A protein surface that mixes hydrophobic side chains, charges and exposed backbone poses a problem of exchange: a binder must cover the greasy parts while replacing the hydrogen bonds that polar groups lose when water leaves. The surface in this case belonged to a bacterial GIY-YIG domain-containing protein.

Target sequence: MYGVYILRSIKDKGLYVGYSGNIKERYAEHQKGQVEATRDRRPLELIYCELYKNRKDAIRREKFFKSGWGRNYIKKILQDALKEK

Starting design, a 94-residue minibinder: QYVHYDPGGPIATIPVPRNPELLLRTLERLERIVYRVRERTRGSPEARRVIEELLRQIRLLMEAVRRGDRAAQEAHRFNVIDYLSKLMEIESRQ

Structure prediction before any mutation:
């Protein structure tokens, strides 16, 4: 199984999109500062994931979420999760 | 928007809304889907064990949401994702 996941930075409120064969393990790496792209953006929270059987489909979905169309889609489906209290 | 059978699409979608009422409704829908999978899954002891633990984690997550326990919510959320992934992997082998 492959997961495409979206993290939100508590620090900057921006999103990070990634994929992994093990979302739990990858999320722990992000929080420990072991991922350069998110190290300075911690703490992070998981706000969305999708599970795929096929690795190529997961990679294609990750690329979509990183695109302008994908960002608009994320904003629409995650309106409550993206709101600041 | 939770379990899908579209070619090339996700087999499961797991939104994690911050709103507790919306999250509870999301988890109730997921629980119903897992009950239907349990009704279809007759054979494998491994699959039955994973299904029962997945249901347990969903219920524990819902309880943590109702009481506002954010640390418990985070722990149970990842357990739900992990067991759901295990179940889908087992189902794909059979």
């Amino acid at each position: 199984m492959y997961g495409v996941y979206i993290l939100r930075s508590i620090k900057d409120k921006g999103l990070y999109v990634g994929y992994s064969g093990n979302i739990k393990e990858r999320y722990a790496e992000h929080q420990k500062g072991q991922v350069e792209a998110t190290r300075d953006r911690r703490p992070l929270e998981l706000i969305y994931c999708e599970l795929y059987k096929n690795r190529k489909d997961a990679i294609r979905r990750e690329k979509f979420f990183k695109s302008g169309w994908g960002r608009n889609y994320i904003k629409k489906i995650l309106q409550d999760a993206l709101k600041e209290k | 928007q939770y379990v899908h059978y579209d070619p090339g699409g996700p087999i499961a979608t797991i939104p994690v809304p911050r709103n507790p009422e919306l999250l509870l409704r999301t988890l109730e829908r997921l629980e119903r889907i897992v009950y239907r999978v349990r009704e279809r899954t007759r054979g494998s002891p491994e699959a039955r064990r994973v299904i029962e633990e997945l249901l347990r984690q969903i219920r524990l997550l819902m309880e943590a949401v109702r009481r506002g326990d954010r640390a418990a919510q985070e722990a149970h959320r990842f357990n739900v994702i992990d067991y759901l992934s295990k179940l889908m992997e087992i189902e794909s082998r059979q």

Every structure and every effect on binding described here came from computation, and none from experiment. Each candidate was built on the working design, the best so far, and substitutions always refer to the binder.

The first candidate, P10E+S44N, altered two loop residues. Neither had assignable contacts, because the starting design could not be placed reliably on the target. Predicted affinity stood below that of the start. The candidate had no dependable placement either, so contacts could not explain the decline.

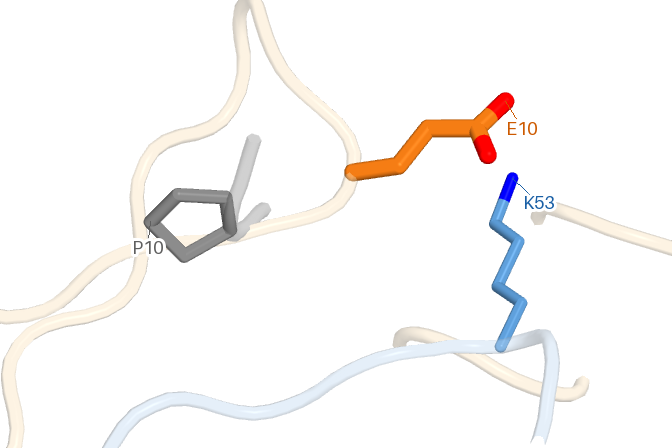
P10E near target Lys53, with the old binder laid onto the new pose; close-ups show the old side chain in gray, the new in orange and target residues in blue. Dashes in these pictures mark polar contacts in a single prediction; a bond that most other predictions lack is treated as absent in the text.

G9S+P15T changed a loop glycine and a strand proline, again with no assignable contacts. Much tighter binding was computed, and this became the working design. Binder Ser9 made a backbone hydrogen bond to target Lys53, and binder Thr15 lay against target Leu78. Removing proline may have regularized the strand, and replacing glycine may have steadied the loop, but their contributions were not separated.

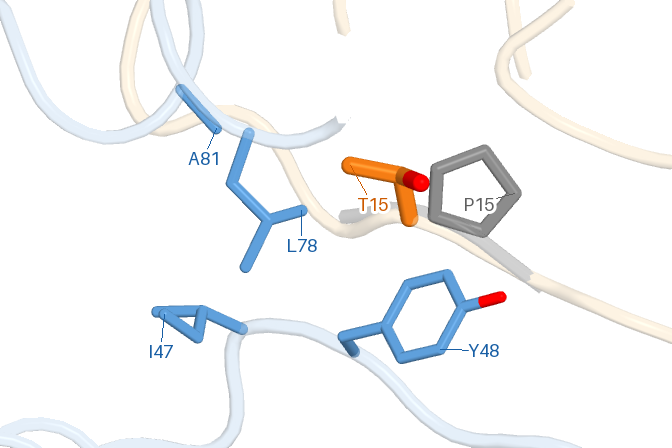
P15T beside target Ile47, Tyr48, Leu78 and Ala81.

I14R replaced a strand residue whose backbone was hydrogen-bonded to that of target Cys49. The variant was predicted to bind far worse, and it had no reliable bound arrangement. Arginine can make the same backbone bond, so the likely trouble was a long, charged side chain in largely hydrophobic surroundings.

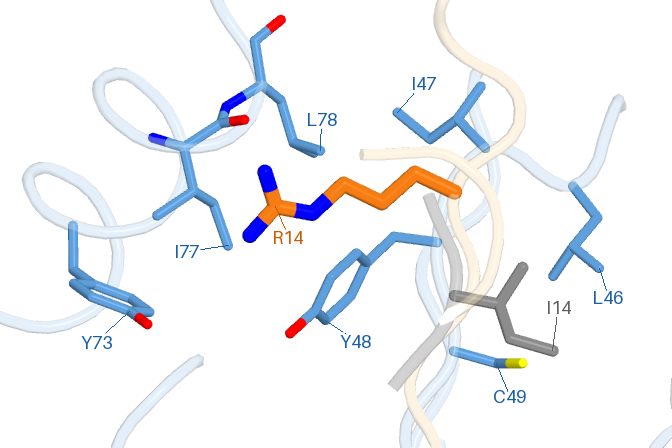
I14R laid onto the earlier design's pose, near target Ile47, Cys49, Ile77 and Leu78.

A12M+R18N+I81W spanned strand, loop and helix. Binder Ala12 had paired with the backbone of target Leu51, binder Arg18 had formed a salt bridge with target Glu45, and binder Ile81 had touched target Cys49. Modelled affinity fell far below that of the working design. The methionine added packing against target Leu51 and the tryptophan reached target Leu46, while the asparagine reduced the salt bridge to a hydrogen bond. Contacts elsewhere with target Ala81, Leu51 and Met1 vanished, suggesting that added bulk displaced neighbors.

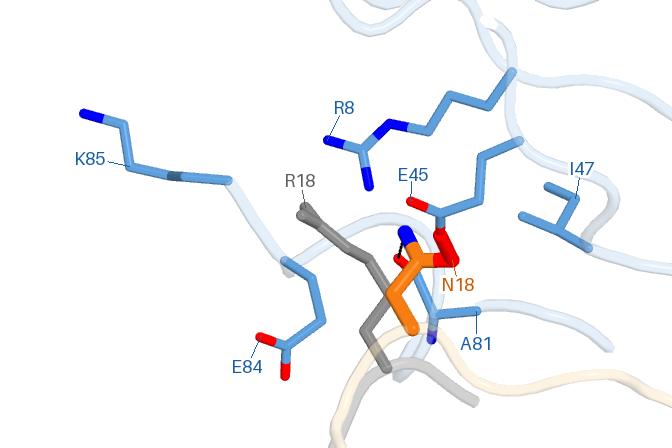
R18N among target Arg8, Glu45 and Glu84.

S9Q+T15R exchanged the serine bonded to target Lys53 and the threonine resting on target Leu78. The computation gave much weaker binding. The glutamine only grazed target Tyr52, and the arginine lay against target Tyr48. Binder Pro10 also lost its backbone bond to target Lys53, so a loosened end of the strand pairing may have been responsible.

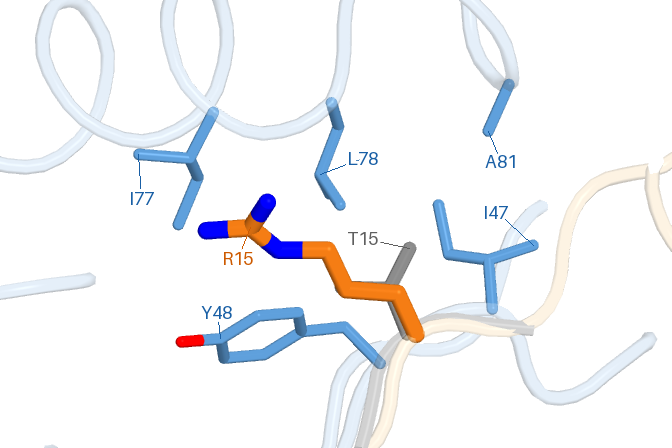
T15R beside target Tyr48, Leu78 and Ala81.

R18N alone removed the arginine that bridged to target Glu45 and touched target Glu84. The variant was expected to bind worse. Asparagine made hydrogen bonds with both residues but carried no charge. Although the arginine had sat near the positive target residues Arg8 and Lys13, its salt bridge and reach apparently outweighed that repulsion.

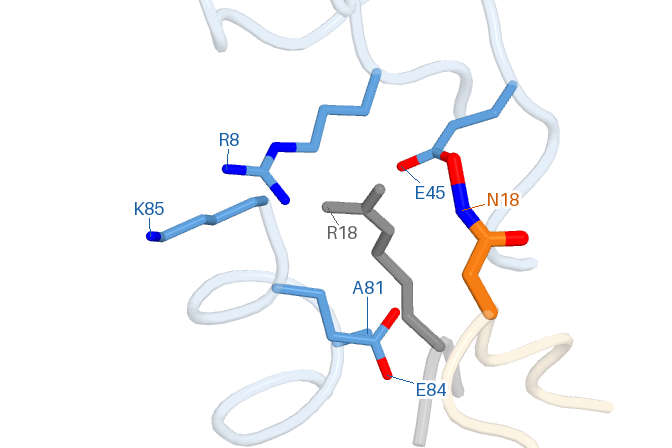
R18N with target Arg8, Glu45, Ala81 and Glu84.

F78M, in the binder's third helix, replaced a ring that lay against target Ile23, Lys24, Tyr27 and Leu46. Predicted affinity rose far above that of the working design, and the substitution was carried forward. Methionine kept the same partners, while binder Glu74 gained a hydrogen bond to target Gln31, and binder Ile81 and Asp82 reached target Ile23 and Lys24, respectively. A slimmer, flexible side chain probably let the helix settle better, even though a hydrogen bond to target Met1 was lost.

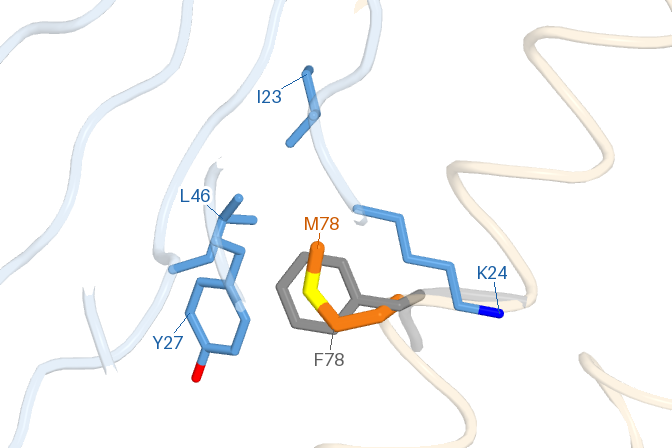
F78M against target Ile23, Lys24, Tyr27 and Leu46.

In I11K+M88A+E89Q, the outgoing isoleucine had touched target Glu50 and Tyr52, the methionine target Met1, Leu51 and Lys53, and the glutamate target Met1. Binding was computed to weaken. The lysine formed a salt bridge with target Glu50 but approached the like charge of target Arg61. The alanine retained only target Met1, which the glutamine scarcely reached, and binder Glu91 lost its salt bridge to target Lys53. The new ion pair seemingly could not repay these losses.

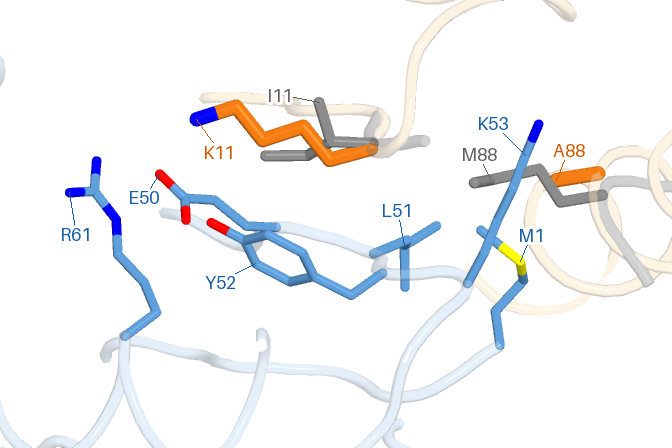
I11K+M88A with target Met1, Glu50, Leu51, Tyr52, Lys53 and Arg61.

P7W+E89I replaced a loop proline with a backbone hydrogen bond to target Lys53, along with the glutamate on target Met1. This candidate was predicted to bind far worse. The isoleucine kept the latter contact and the tryptophan lay against target Arg61, but binder positions 7, 9 and 10 all lost their bonds to target Lys53. Rearrangement of that loop was the likely cost.

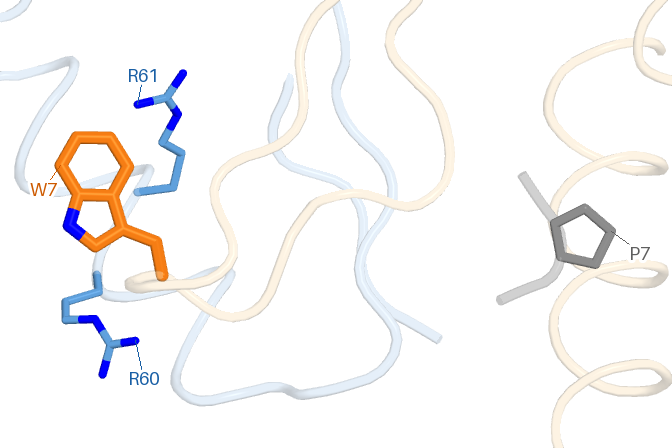
P7W near target Arg60 and Arg61, with the old binder laid onto the new pose.

Y2I+P10D+A12V altered a tyrosine touching target Ala81 and two residues paired with the backbone of target Lys53 and Leu51. Computed affinity stood below that of the working design. Both backbone bonds survived and the valine packed against target Leu51, but the isoleucine found no steady partner. Binder Leu84 and Ser85 lost contact with target Leu51, perhaps because the branched valine crowded them away.

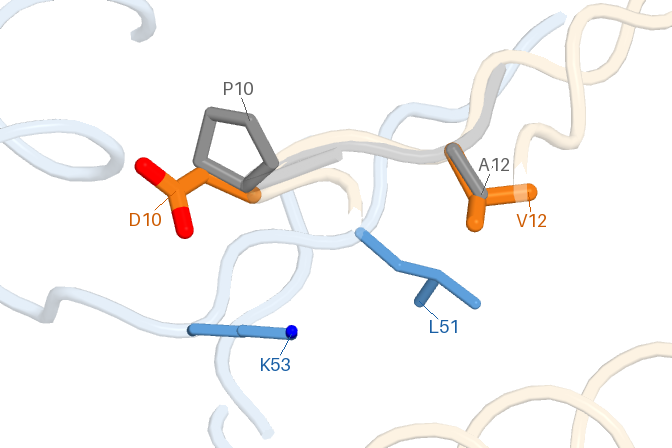
P10D+A12V beside target Leu51 and Lys53.

A12L+E74A+M78Q changed the alanine paired with target Leu51, the glutamate hydrogen-bonded to target Tyr27 and Gln31, and the methionine on the patch around target Leu46. Far weaker binding was computed, and the binder could no longer be placed with confidence. Crowding, lost hydrogen bonds and a polar amide on a greasy patch were all plausible causes, none tested alone.

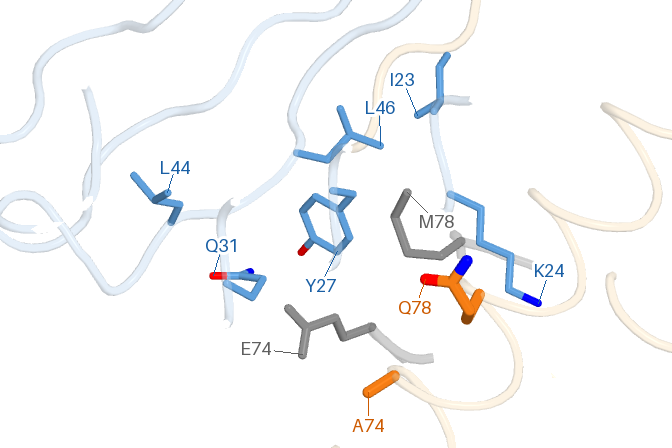
E74A+M78Q with target Ile23, Lys24, Tyr27, Gln31 and Leu46.

R77K shortened a helix residue that only brushed target Leu46. The variant was predicted to bind about as well, and was not adopted. Lysine hydrogen-bonded to the backbone of target Leu46, while binder Glu74 lost its packing against target Tyr27 and its bond to target Gln31. Gain and loss may have cancelled.

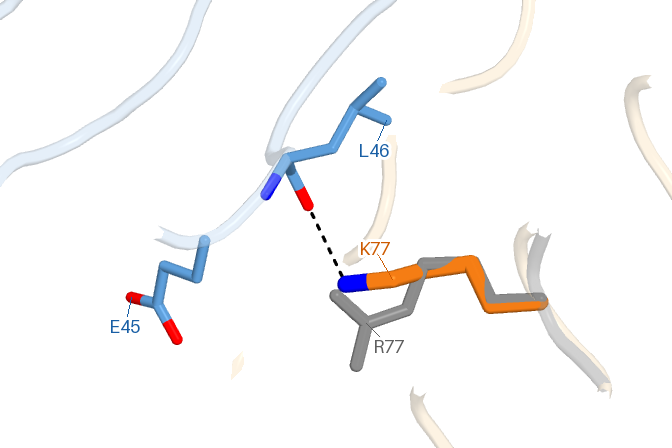
R77K near target Glu45 and Leu46.

I11G+V16F+M78L replaced the isoleucine on target Glu50 and Tyr52, a valine that touched and paired with target Ile47, and the methionine on target Ile23, Lys24, Tyr27 and Leu46. Modelled affinity stood level with that of the working design, which was retained. Phenylalanine preserved the pairing and added target Leu46, whereas glycine made almost no contact and leucine kept only target Lys24 and Tyr27. The added packing possibly offset the lost packing.

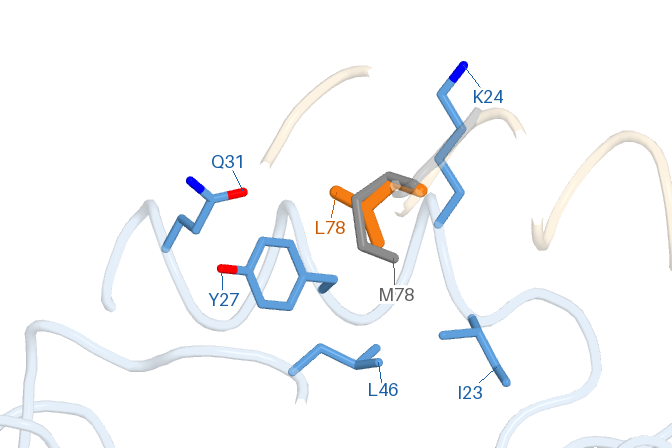
M78L with target Ile23, Lys24, Tyr27 and Leu46.

I11Y+V16F+R77Q changed the same two strand residues, on target Glu50, Tyr52 and Ile47, together with the arginine that skimmed target Leu46. Tighter binding was computed, and all three substitutions entered the working design. The tyrosine lay against target Tyr52, the phenylalanine covered target Leu46 and Ile47, and the glutamine bonded to the backbone of target Leu46. Despite some lost helix contacts, the set probably benefited from adding a ring at position 16 while keeping a substantial side chain at 11, though no member was tested alone.

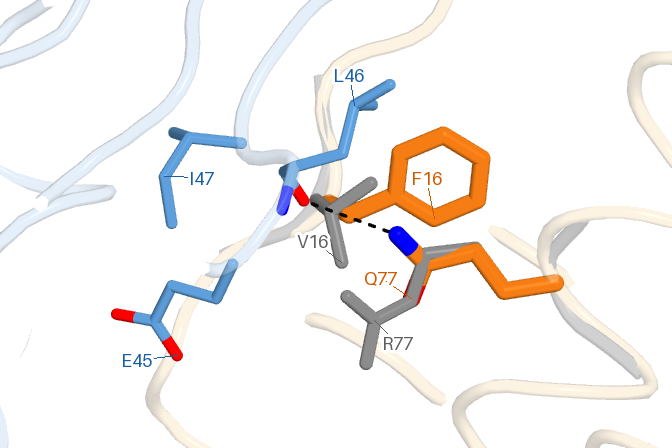
V16F+R77Q around target Glu45, Leu46 and Ile47.

L22R, in the binder's first helix, replaced a leucine in marginal contact with target Asp80. The variant was expected to bind about equally well and was not kept. Arginine hydrogen-bonded to the backbone of target Lys85, the last residue of that chain, where mobility and water may have made such a bond worth little.

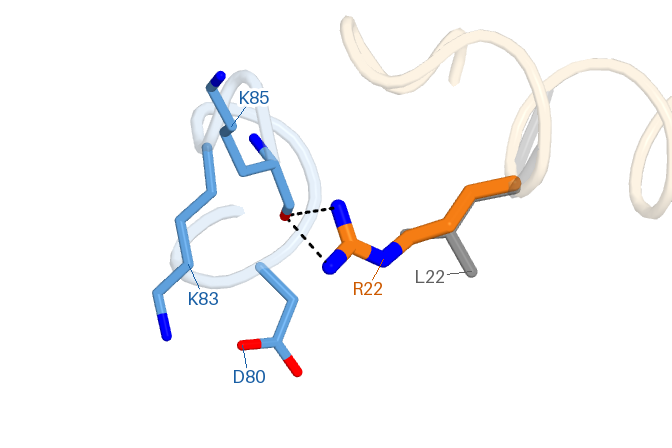
L22R near target Asp80, Lys83 and Lys85.

E89D shortened the acidic side chain resting on target Met1. Predicted affinity remained level, and the working design stayed as it was. Aspartate kept both the charge and the contact, which suggested that the extra length mattered little here.

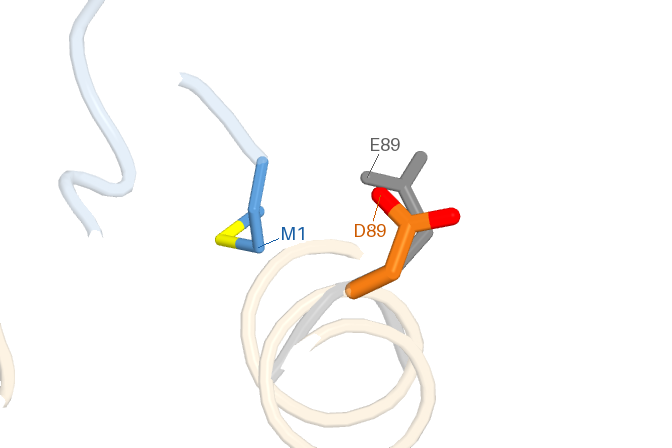
E89D beside target Met1.

The best design overall carried G9S+I11Y+P15T+V16F+R77Q+F78M. It had a confidently modelled interface and was predicted to bind far better than the start.

Final sequence: QYVHYDPGSPYATITFPRNPELLLRTLERLERIVYRVRERTRGSPEARRVIEELLRQIRLLMEAVRRGDRAAQEAHQMNVIDYLSKLMEIESRQ

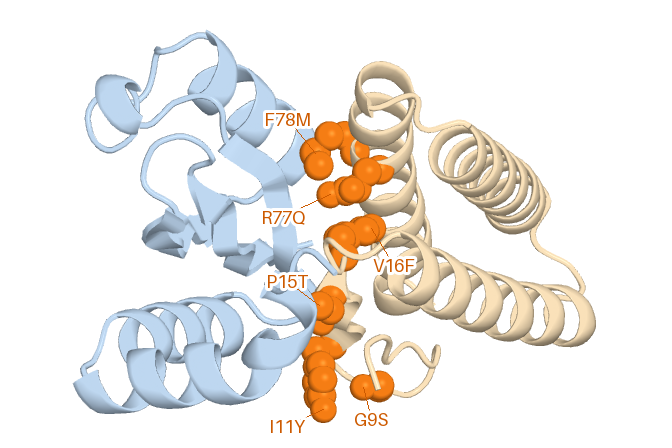
The whole final complex, with the target in pale blue, the binder in pale orange and side chains that differ from the start as orange spheres.

The predictions favored a binder strand paired through positions 12, 14 and 16 with the backbone of target Leu51, Cys49 and Ile47. Along it they preferred a small alanine at 12, a hydrophobic isoleucine at 14 and, within combined substitutions, threonine at 15 and aromatic rings at 11 and 16. At one end, binder Pro7, Ser9 and Pro10 held target Lys53. At the other, binder Arg18 offered a long, positive side chain to target Glu45 and Glu84.

On the binder's third helix, they favored flexible, hydrophobic methionine at 78, hydrogen-bonding residues at 74 and 77, and nonpolar side chains at 81, 84 and 88 to cover target Cys49, Leu51 and Met1, with binder Glu91 bridging to target Lys53. Binder positions 22 and 89 tolerated the single changes tried. The predictions argued against arginine at 14, asparagine at 18 and phenylalanine at 78. Less directly, since these came only in combinations, they also argued against enlarging 12 or 81, trimming 88, making 78 polar, or disturbing the loop that held target Lys53.